The target is the small subunit of a bacterial acetolactate synthase.

Target sequence: MSAARPAPAADPIGTHAISVFVNNKPGVLVRVALVFARRGFNIESLVVSPGVEDRFSRMTITCSGRRDDLVQVVKQVAKLIDVVHAIDHTRA

Starting nanobody, numbered sequentially along the chain: QVQLQESGGGLVQPGGSLRLSCAASGRLSDDYAVSWFRQAPGKEREFVAVAMWIYNLRFYADSVQGRFTVSRDDAKNTVYLQMNSLKPEDTAVYYCAIIDTDDLEPDNVYWGQGTQVTVSS

Predicted structure:
Amino acid sequence: MSAARPAPAADPIGTHAISVFVNNKPGVLVRVALVFARRGFNIESLVVSPGVEDRFSRMTITCSGRRDDLVQVVKQVAKLIDVVHAIDHTRA
Amino acid sequence: QVQLQESGGGLVQPGGSLRLSCAASGRLSDDYAVSWFRQAPGKEREFVAVAMWIYNLRFYADSVQGRFTVSRDDAKNTVYLQMNSLKPEDTAVYYCAIIDTDDLEPDNVYWGQGTQVTVSS
């Protein structure tokens, strides 16, 4: 990464935590991970837990990058088939 | 057109190890992903692991993190789930699913028939 441009004051590189609530259907976890991978995000961890109801799963993703880029990733994830919702838990 | 066959299930003692295989007949692209799911009696099918080879990504359910590892054969037609430090709660039918990520339609998921894993004294 070039150091020729200072980061905008409101969008530093940071660690983010995202929660994605999904139907337990084939492929949804792959599709979510692909949104991150295709945009070049560095996924630090991805953990899948059962939801409150057994037919759902919760993906907990930690990654590093700019918040503005993450906002676009979260919007794209939320539009996927079988994603119930996606929540960015990072607070500035 | 892809057909999957899991194998390697069986009865094993707690603390033991087992390696499941998922053999594909047909051609898989280099962009394919594999996912392992399991289903215990009376429960919904739950995610175990996912690997996307072209992106060098591998992710695991919290309950198996550090104990299970996904790998593939260099011939690229067989995927493995190495299960170490097995516990009774790992008892389930294990399924592999292959997703061809070259396809813009994510509904192209191919499932195996399942293989029973029983962890018991």
């Amino acid at each position: 990464m070039s150091a020729a441009r200072p980061a905008p004051a409101a969008d530093p590189i940071g660690t983010h935590a995202i929660s994605v609530f999904v139907n337990n259907k084939p492929g949804v976890l792959v599709r979510v991970a692909l949104v991150f991978a295709r945009r070049g995000f560095n996924i630090e961890s991805l953990v899948v837990s059962p939801g409150v109801e057994d037919r759902f799963s919760r993906m907990t993703i930690t990654c590093s990058g700019r918040r503005d880029d993450l906002v676009q990733v979260v919007k794209q994830v939320a539009k996927l088939i079988d994603v119930v919702h996606a929540i960015d838990h990072t607070r500035a | 057109q892809v057909q999957l066959q899991e194998s390697g299930g069986g009865l094993v003692q707690p603390g033991g190890s087992l390696r499941l295989s998922c053999a594909a007949s047909g051609r898989l692209s280099d962009d394919y992903a594999v996912s392992w799911f399991r289903q215990a009696p009376g429960k919904e099918r739950e995610f175990v692991a996912v690997a996307m080879w072209i992106y060098n990504l591998r992710f695991y359910a919290d309950s198996v993190q550090g104990r299970f590892t996904v790998s593939r054969d260099d011939a690229k037609n067989t995927v493995y789930l190495q299960m170490n430090s097995l516990k009774p709660e790992d008892t389930a039918v294990y399924y592999c699913a292959i997703i061809d990520t070259d396809d813009l339609e994510p509904d192209n998921v191919y499932w195996g028939q399942g293989t029973q894993v029983t962890v018991s004294s």

All structures and binding outcomes here are computed predictions, and none has been measured in an assay.

## Mutant 1

Problem: Does p.Ser35Gln/p.Ile99Leu/p.Asp107Asn sacrifice predicted binding strength? In the starting binder, our first baseline, Ile99 of CDR3 rests against the target's Gly27 and Val30. Ser35 of CDR1 and Asp107 of CDR3 make no steady contact.

Solution: No, predicted strength improves, and this mutant becomes the baseline. Gln35 hydrogen-bonds to the backbone of target Gly27 and packs against Val30, while Leu99 only grazes Gly27 and Asn107 stays clear. The binder's Tyr55 also gains a hydrogen bond to target Arg38. Glutamine's longer reach plausibly helps, though the three replacements cannot be credited separately.

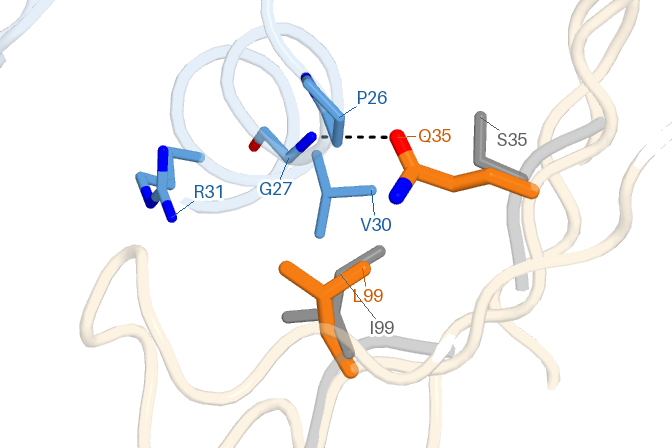
Replacements p.Ser35Gln/p.Ile99Leu, with old side chains in gray, new ones in orange, and target Pro26, Gly27, Val30 and Arg31 in blue. Throughout, dashed lines are the polar contacts of just the one model drawn; the text follows the consensus of the predictions, so the two can differ.

## Mutant 2

Problem: Does p.Leu57Phe/p.Phe59Tyr/p.Val109Ile leave predicted affinity intact? In CDR2, Leu57 touches target Ile43, and Phe59 sits among target Leu29, Ala33, Leu46, Val48 and Met59. Val109 of CDR3 meets target Pro26.

Solution: No, predicted affinity drops sharply, and the baseline stays. No reliable bound structure emerges. All three side chains grow, so crowding is possible, and tyrosine would bring a hydroxyl into nonpolar surroundings.

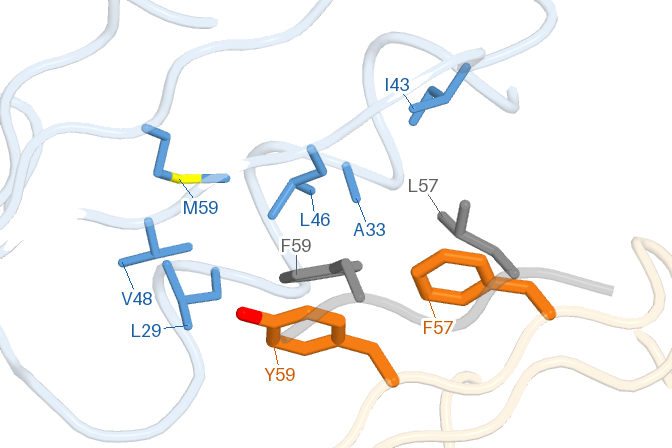
Replacements p.Leu57Phe/p.Phe59Tyr beside target Leu29, Ala33, Ile43, Leu46, Val48 and Met59.

## Mutant 3

Problem: Should p.Tyr55Asp/p.Leu99Phe go into the affinity-maturation round? Tyr55 of CDR2 lies against target Leu34, Ala37 and Arg38, hydrogen-bonding to the last. Leu99 brushes target Gly27.

Solution: No; it seems to undermine predicted binding severely. The model cannot place this binder with confidence. Aspartate might pair with arginine, but it would also put charge beside nonpolar residues, and phenylalanine may be too bulky so near the target's helix.

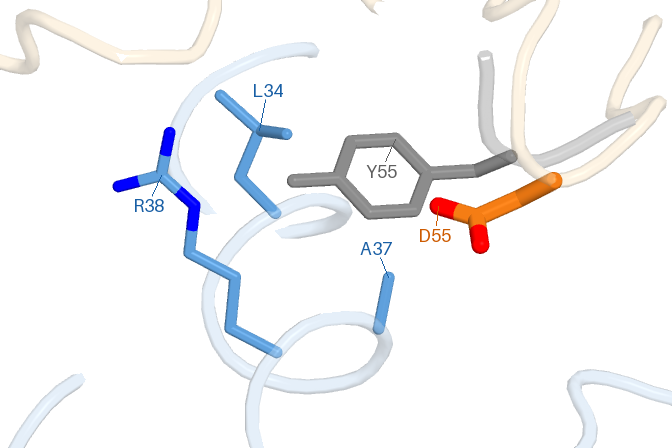
Replacement p.Tyr55Asp beside target Leu34, Ala37 and Arg38.

## Mutant 4

Problem: If p.Tyr55Gly/p.Phe59Ala/p.Leu99Val were made, would predicted binding suffer? Tyr55 covers target Leu34, Ala37 and Arg38, Phe59 fills the nonpolar patch around target Leu46, and Leu99 skims target Gly27.

Solution: Yes, predicted binding would suffer, so the baseline stands. Gly55 makes no steady contact, and Ala59 keeps only target Leu46. Val99 reaches target Val30, but the binder's Val50 loses it. Emptying the patch that Phe59 filled is a likely cost, since burying nonpolar surface generally stabilizes a complex.

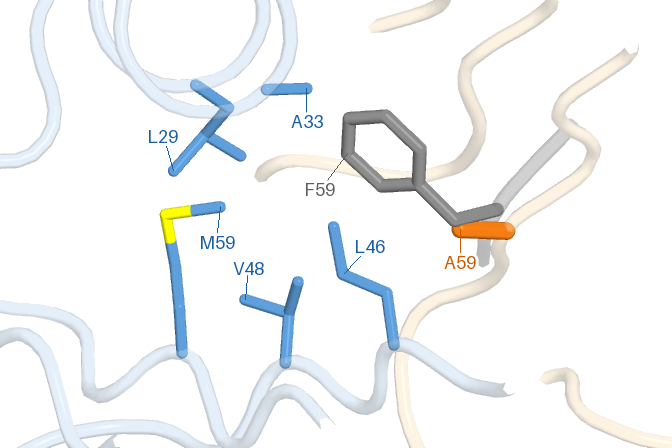
Replacement p.Phe59Ala among target Leu29, Ala33, Leu46, Val48 and Met59.

## Mutant 5

Problem: Does p.Tyr55Lys/p.Phe59Pro/p.Asp102Glu/p.Leu104Gly sacrifice predicted binding strength? Tyr55 bonds to target Arg38, and Phe59 occupies its nonpolar patch. In CDR3, Asp102 grazes target Arg38, and Leu104 leans on target Arg31 and Leu34.

Solution: Yes, much predicted strength is sacrificed, and the mutant is dropped. Its position on the target is uncertain. Lysine could repel the nearby arginine, while proline and glycine remove nonpolar bulk and alter backbone flexibility.

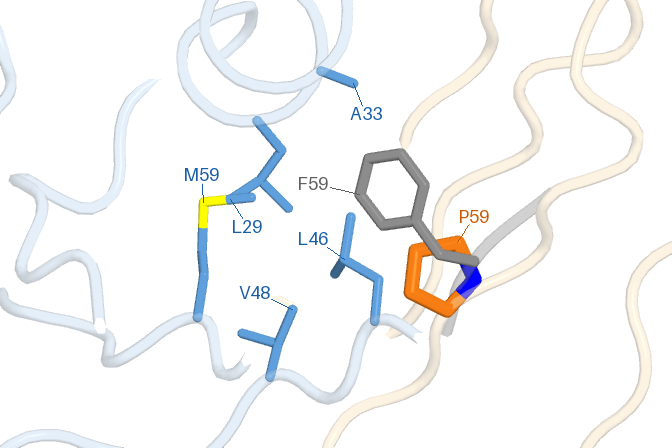
Replacement p.Phe59Pro among target Leu29, Ala33, Leu46, Val48 and Met59.

## Mutant 6

Problem: Does p.Val50Tyr/p.Tyr55Gly/p.Asp102Glu/p.Leu104Phe leave predicted affinity intact? Val50 of CDR2 touches target Val30. Tyr55, Asp102 and Leu104 line the same target helix, between them meeting Arg31, Leu34, Ala37 and Arg38.

Solution: No, predicted affinity falls steeply, and nothing is kept. There is no trustworthy complex to inspect. Two new aromatic rings might crowd the helix, but any of the four replacements could contribute.

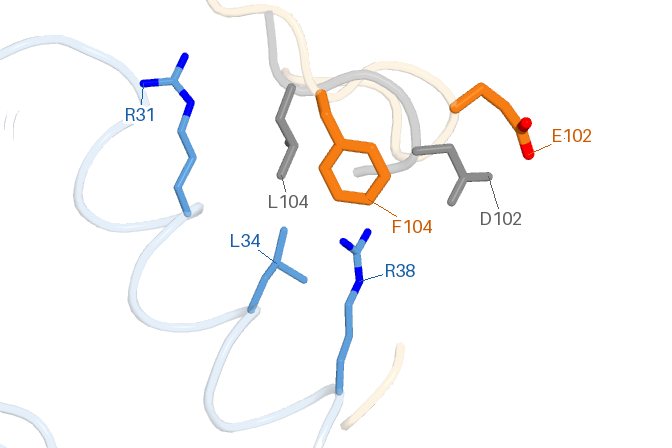
Replacements p.Asp102Glu/p.Leu104Phe near target Arg31, Leu34 and Arg38, with the mutant overlaid on the baseline's pose.

## Mutant 7

Problem: Should p.Gln35Ser/p.Met52Ile go into the affinity-maturation round? Gln35 bonds to the backbone of target Gly27 and touches Val30. Met52 of CDR2 spans target Val30, Ala33 and Leu34.

Solution: No; it seems to weaken predicted binding. Ser35 only brushes Val30, and Ile52 retains just Leu34. The binder's Val50 also leaves Val30, and Tyr55 loses its bond to target Arg38. Serine is probably too short to do glutamine's job, although its effect is not isolated.

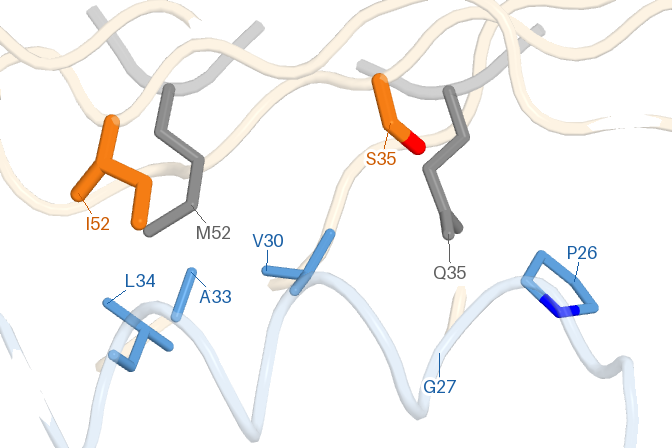
Replacements p.Gln35Ser/p.Met52Ile beside target Pro26, Gly27, Val30, Ala33 and Leu34.

## Mutant 8

Problem: If p.Met52Glu/p.Phe59Pro were made, would predicted binding suffer? Met52 lies over target Val30, Ala33 and Leu34, and Phe59 over the neighboring patch around Leu46 and Val48.

Solution: Yes, predicted binding would suffer badly, leaving the baseline unchanged. No dependable pose is found. Glutamate is costly to bury against nonpolar residues, and proline can neither match phenylalanine's reach nor donate a backbone hydrogen bond. Either could be responsible.

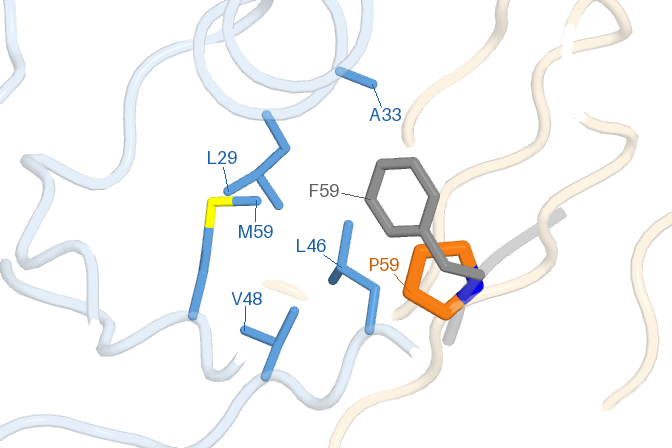
Replacement p.Phe59Pro facing target Leu29, Ala33, Leu46, Val48 and Met59.

## Mutant 9

Problem: Does p.Tyr55Leu/p.Phe59Tyr/p.Leu104Arg sacrifice predicted binding strength? Tyr55 bonds to target Arg38, Phe59 nestles by target Leu46 and Val48, and Leu104 meets target Arg31 and Leu34.

Solution: Yes, the predicted loss is large, and the baseline remains. The binder's placement is unresolved. Arg104 would approach a helix already carrying positive charge, and the hydroxyl of Tyr59 may again lack a partner.

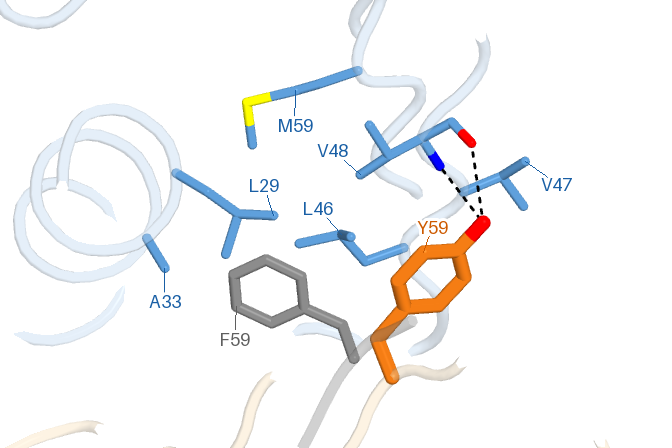
Replacement p.Phe59Tyr among target Leu29, Ala33, Leu46, Val47, Val48 and Met59.

## Mutant 10

Problem: Does p.Leu57Ile/p.Asp102Glu/p.Leu104Tyr/p.Glu105Pro leave predicted affinity intact? Leu57 touches target Ile43, Asp102 skims target Arg38, and Leu104 rests on target Arg31 and Leu34. Glu105 of CDR3 has no steady partner.

Solution: No, predicted affinity drops a long way, so the mutant is set aside. Without a credible bound structure, the cause is unclear. A bulky ring followed by a rigid proline could reshape CDR3.

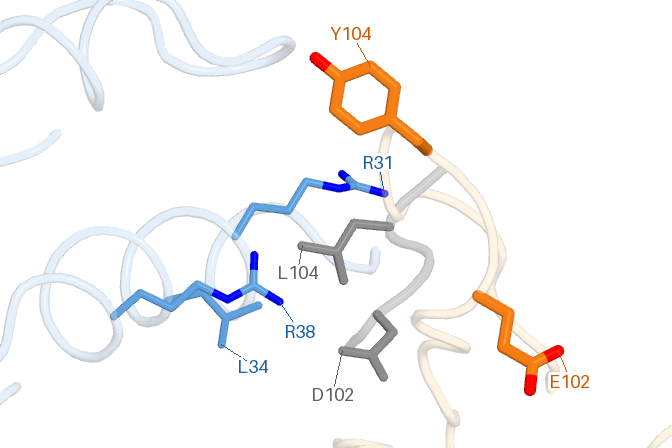
Replacements p.Asp102Glu/p.Leu104Tyr near target Arg31, Leu34 and Arg38, with the mutant superimposed on the baseline's pose.

## Mutant 11

Problem: Should p.Thr101Arg/p.Asp102Arg/p.Leu104Met go into the affinity-maturation round? Thr101 of CDR3 touches target Leu34 and makes a backbone hydrogen bond to Arg38. Asp102 grazes that arginine, and Leu104 meets target Arg31 and Leu34.

Solution: No; it seems to damage predicted binding greatly. Arg101 lands close to target Arg38, Arg102 finds no steady partner, and Met104 only brushes target Arg31, Arg38 and Leu80. The binder's Tyr55 loses its hold on Arg38 too. Repulsion between positive charges is a likely contributor.

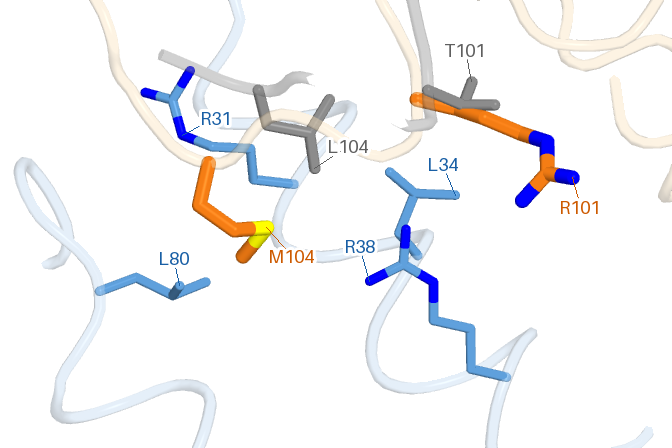
Replacements p.Thr101Arg/p.Leu104Met beside target Arg31, Leu34, Arg38 and Leu80.

## Mutant 12

Problem: If p.Phe59Leu/p.Leu104Met/p.Val109Glu were made, would predicted binding suffer? Phe59 fills the patch around target Leu46, Leu104 lies on target Arg31 and Leu34, and Val109 touches target Pro26.

Solution: Yes, predicted binding would suffer heavily, and the baseline is retained. The model settles on no convincing arrangement. Leucine may cover the patch less well than a flat ring, and glutamate is a poor match for proline's nonpolar surface.

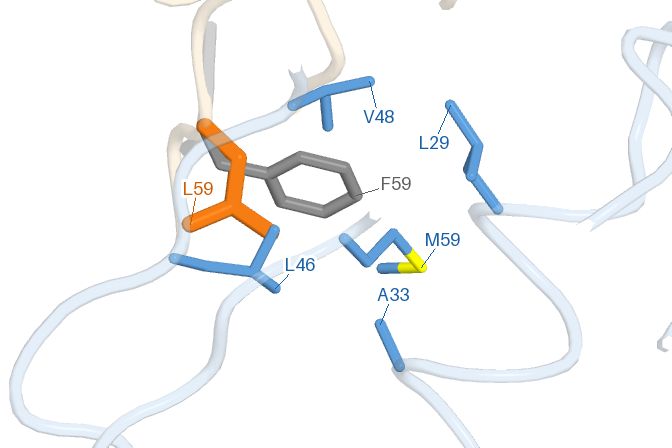
Replacement p.Phe59Leu among target Leu29, Ala33, Leu46, Val48 and Met59, with the mutant overlaid on the baseline's pose.

## Mutant 13

Problem: Does p.Tyr55Ala/p.Asp102Asn sacrifice predicted binding strength? Tyr55 packs against target Leu34, Ala37 and Arg38 and bonds to that arginine, which Asp102 touches lightly.

Solution: No, predicted strength improves, making this the new baseline. Ala55 just brushes Ala37, and Asn102 still grazes Arg38. The binder's Asp103 and Glu105 gain backbone hydrogen bonds to target Arg31. Meanwhile Gln35 loses its bond to target Gly27, Val50 leaves target Val30, and Leu104 leaves Arg31. CDR3 may be settling more favorably, but these mixed changes do not fully explain the gain. Evidently the tyrosine is dispensable here.

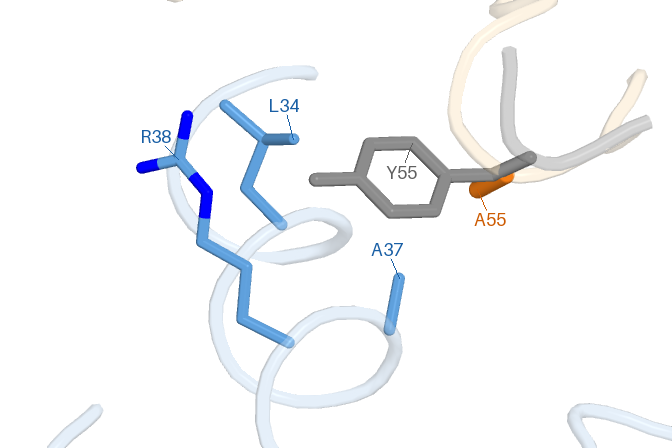
Replacement p.Tyr55Ala beside target Leu34, Ala37 and Arg38.

## Mutant 14

Problem: Does p.Met52Ile/p.Thr101Ile leave predicted affinity intact? Met52 covers target Val30, Ala33 and Leu34. Thr101 touches target Leu34 and bonds through its backbone to Arg38.

Solution: No, predicted affinity drops sharply, and the baseline stays. Ile52 keeps Val30 and Leu34, and Ile101 keeps both of threonine's interactions. Elsewhere the binder picks up target Pro26 and Ile81, but Tyr60 loses a backbone bond to target Val48, Asp62 leaves target Ser49, and Asp103 loses its bond to target Arg31. The cost may come from a shift of the whole binder, since local contacts change little.

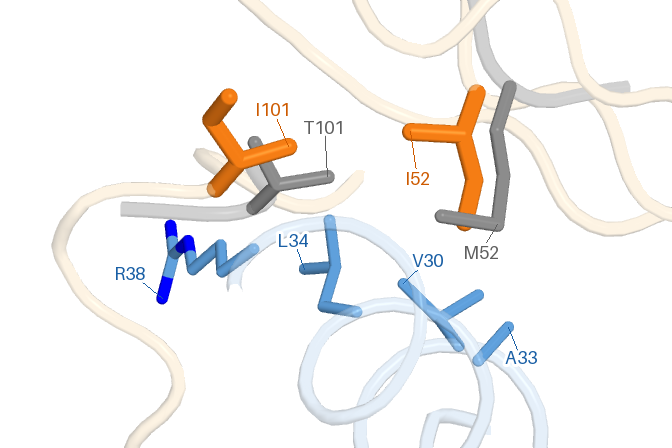
Replacements p.Met52Ile/p.Thr101Ile beside target Val30, Ala33, Leu34 and Arg38.

## Mutant 15

Problem: Should p.Ala33Val/p.Met52Ile/p.Thr101Ile/p.Glu105Asn go into the affinity-maturation round? The binder's Ala33, in CDR1, touches target Val30, while Met52 spans target Val30, Ala33 and Leu34. Thr101 meets target Leu34 and Arg38, and Glu105 makes a backbone bond to target Arg31.

Solution: Yes; it seems to boost predicted binding, and it becomes the baseline. Val33 and Ile52 both pack against Val30. Ile101 rests on Leu34 without the bond to Arg38, and Asn105 only skims Arg31. Both isoleucines were in the previous mutant, so adding p.Ala33Val/p.Glu105Asn makes the difference, through one replacement or both. Valine may complete a snug nonpolar cluster around target Val30.

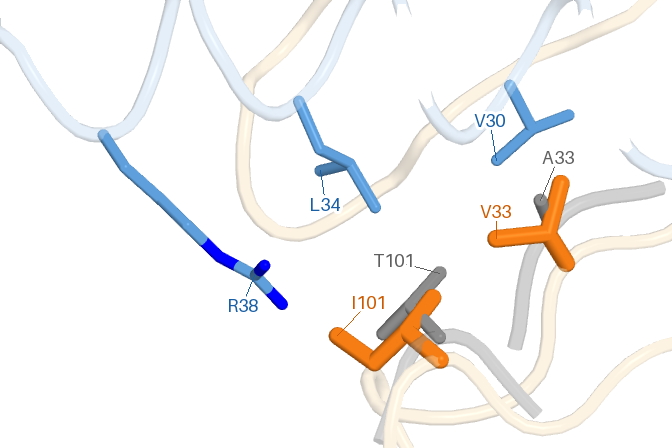
Replacements p.Ala33Val/p.Thr101Ile beside target Val30, Leu34 and Arg38.

## Mutant 16

Problem: If p.Val33Ile/p.Leu99Tyr/p.Asp100Ser/p.Pro106His were made, would predicted binding suffer? Val33 and Leu99 now both touch target Val30. In CDR3, Asp100 has no steady contact, and Pro106 rests on target Arg31.

Solution: Yes, predicted binding would suffer greatly, so none is adopted. Ile33 keeps Val30, Ser100 stays clear, and Tyr99 merely brushes target Pro26, Gly27 and Val30. His106 lies against Pro26 and Gly27. The binder's Gln35 loses Val30 and a bond to Pro26's backbone, and Trp111 loses Pro26 too. The larger rings may displace these neighbors.

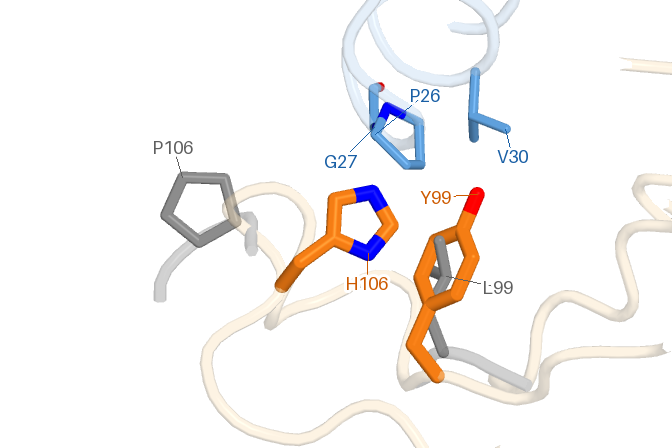
Replacements p.Leu99Tyr/p.Pro106His near target Pro26, Gly27 and Val30, with the baseline overlaid on the mutant's pose.

## Mutant 17

Problem: Does p.Ser29Thr/p.Ala55Tyr/p.Pro106Ile sacrifice predicted binding strength? Ser29 of CDR1 has no steady partner, Ala55 grazes target Ala37, and Pro106 packs against target Arg31.

Solution: Yes, a great deal of predicted strength is lost, and the baseline holds. Thr29 stays clear, Tyr55 regains target Leu34, Ala37 and Arg38, and Ile106 only skims Arg31. The binder's Ile52 moves from target Val30 to Leu34, and Ile101 gains a backbone bond to Arg38. These added contacts may not make up for weaker packing on Val30 or the loss of proline's rigidity.

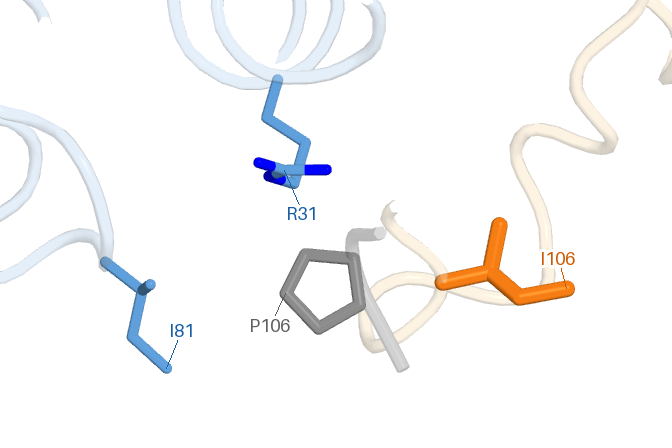
Replacement p.Pro106Ile beside target Arg31 and Ile81.

## Mutant 18

Problem: Does p.Phe59Leu/p.Asp103Gln/p.Asn107Lys/p.Val109Leu leave predicted affinity intact? Phe59 sits among target Leu29, Ala33, Leu46 and Val48. Asp103 grazes target Arg31, Asn107 brushes target Lys25 and Asp82, and Val109 touches target Pro26.

Solution: No, predicted affinity falls far, and the mutant is discarded. No binding mode is predicted with confidence. Losing the ring at binder position 59 is again a suspect, though the three CDR3 replacements could matter as much.

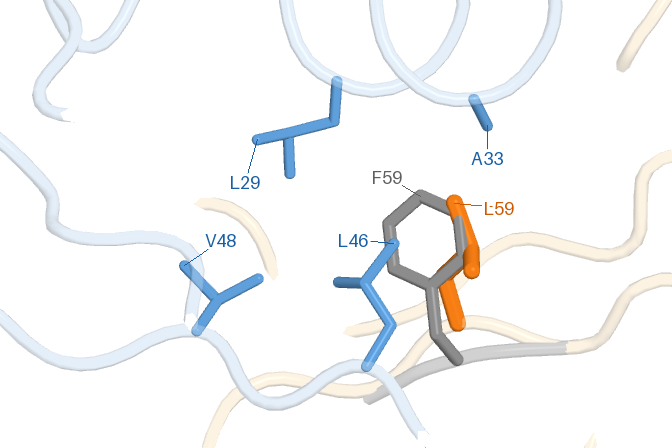
Replacement p.Phe59Leu among target Leu29, Ala33, Leu46 and Val48.

## Mutant 19

Problem: Should p.Ile52Thr/p.Asn107Asp go into the affinity-maturation round? Ile52 packs against target Val30, and Asn107 lightly touches target Lys25 and Asp82.

Solution: No; it seems to undermine predicted binding severely. The complex is too uncertain to read. Threonine would bring a hydroxyl into a nonpolar cluster, and aspartate might be repelled by target Asp82 despite the nearby lysine.

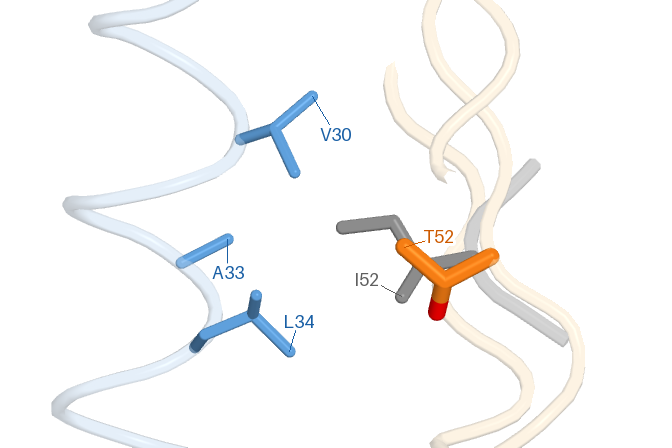
Replacement p.Ile52Thr near target Val30, Ala33 and Leu34, with the mutant superimposed on the baseline's pose.

## What the predictions favor

The best design is mutant 15, which also carries the replacements from mutants 1 and 13. It is predicted to bind far better than the starting nanobody, with moderate confidence in its interface.

Final sequence: QVQLQESGGGLVQPGGSLRLSCAASGRLSDDYVVQWFRQAPGKEREFVAVAIWIANLRFYADSVQGRFTVSRDDAKNTVYLQMNSLKPEDTAVYYCAILDINDLNPNNVYWGQGTQVTVSS

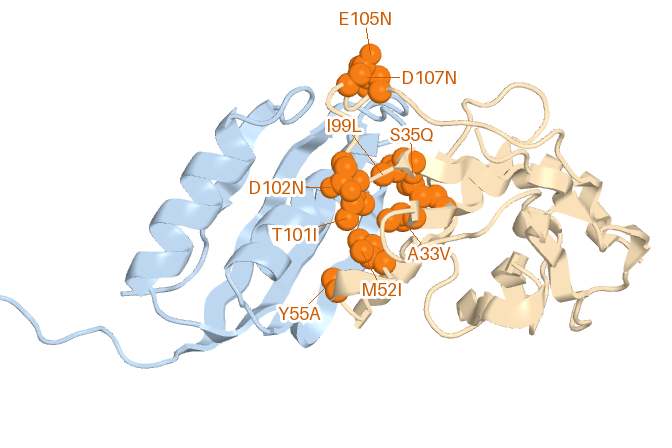
The final complex, with the target in pale blue, the binder in pale orange and side chains that differ from the start as orange spheres.

The predictions favor compact nonpolar side chains against the target's helix: binder Val33, Ile52 and Leu99 around Val30, Ile101 on Leu34, and Pro106 on Arg31. The two isoleucines succeed only alongside p.Ala33Val/p.Glu105Asn. Binder Gln35 supplies a long polar side chain that reaches the backbone of target Pro26, whose ring is covered by binder Phe37, Val109 and Trp111.

Beside the helix, the predictions favor keeping binder Phe59 against target Leu29, Ala33, Leu46 and Val48, flanked by framework Phe47 and by Leu57 on target Ile43. Every mutant that replaces Phe59 fares worse, although none changes it alone. Binder Tyr60 and Asp62 secure the target's strand through backbone hydrogen bonds to Val48.

At the edges, the favored binder has a small alanine at 55 and neutral asparagines at 102, 105 and 107, all introduced in combinations. With the same caution, the predictions argue against positive charge near target Arg31 and Arg38, aromatic bulk at binder position 99, polar residues at 52, and replacing binder Leu104 or Pro106.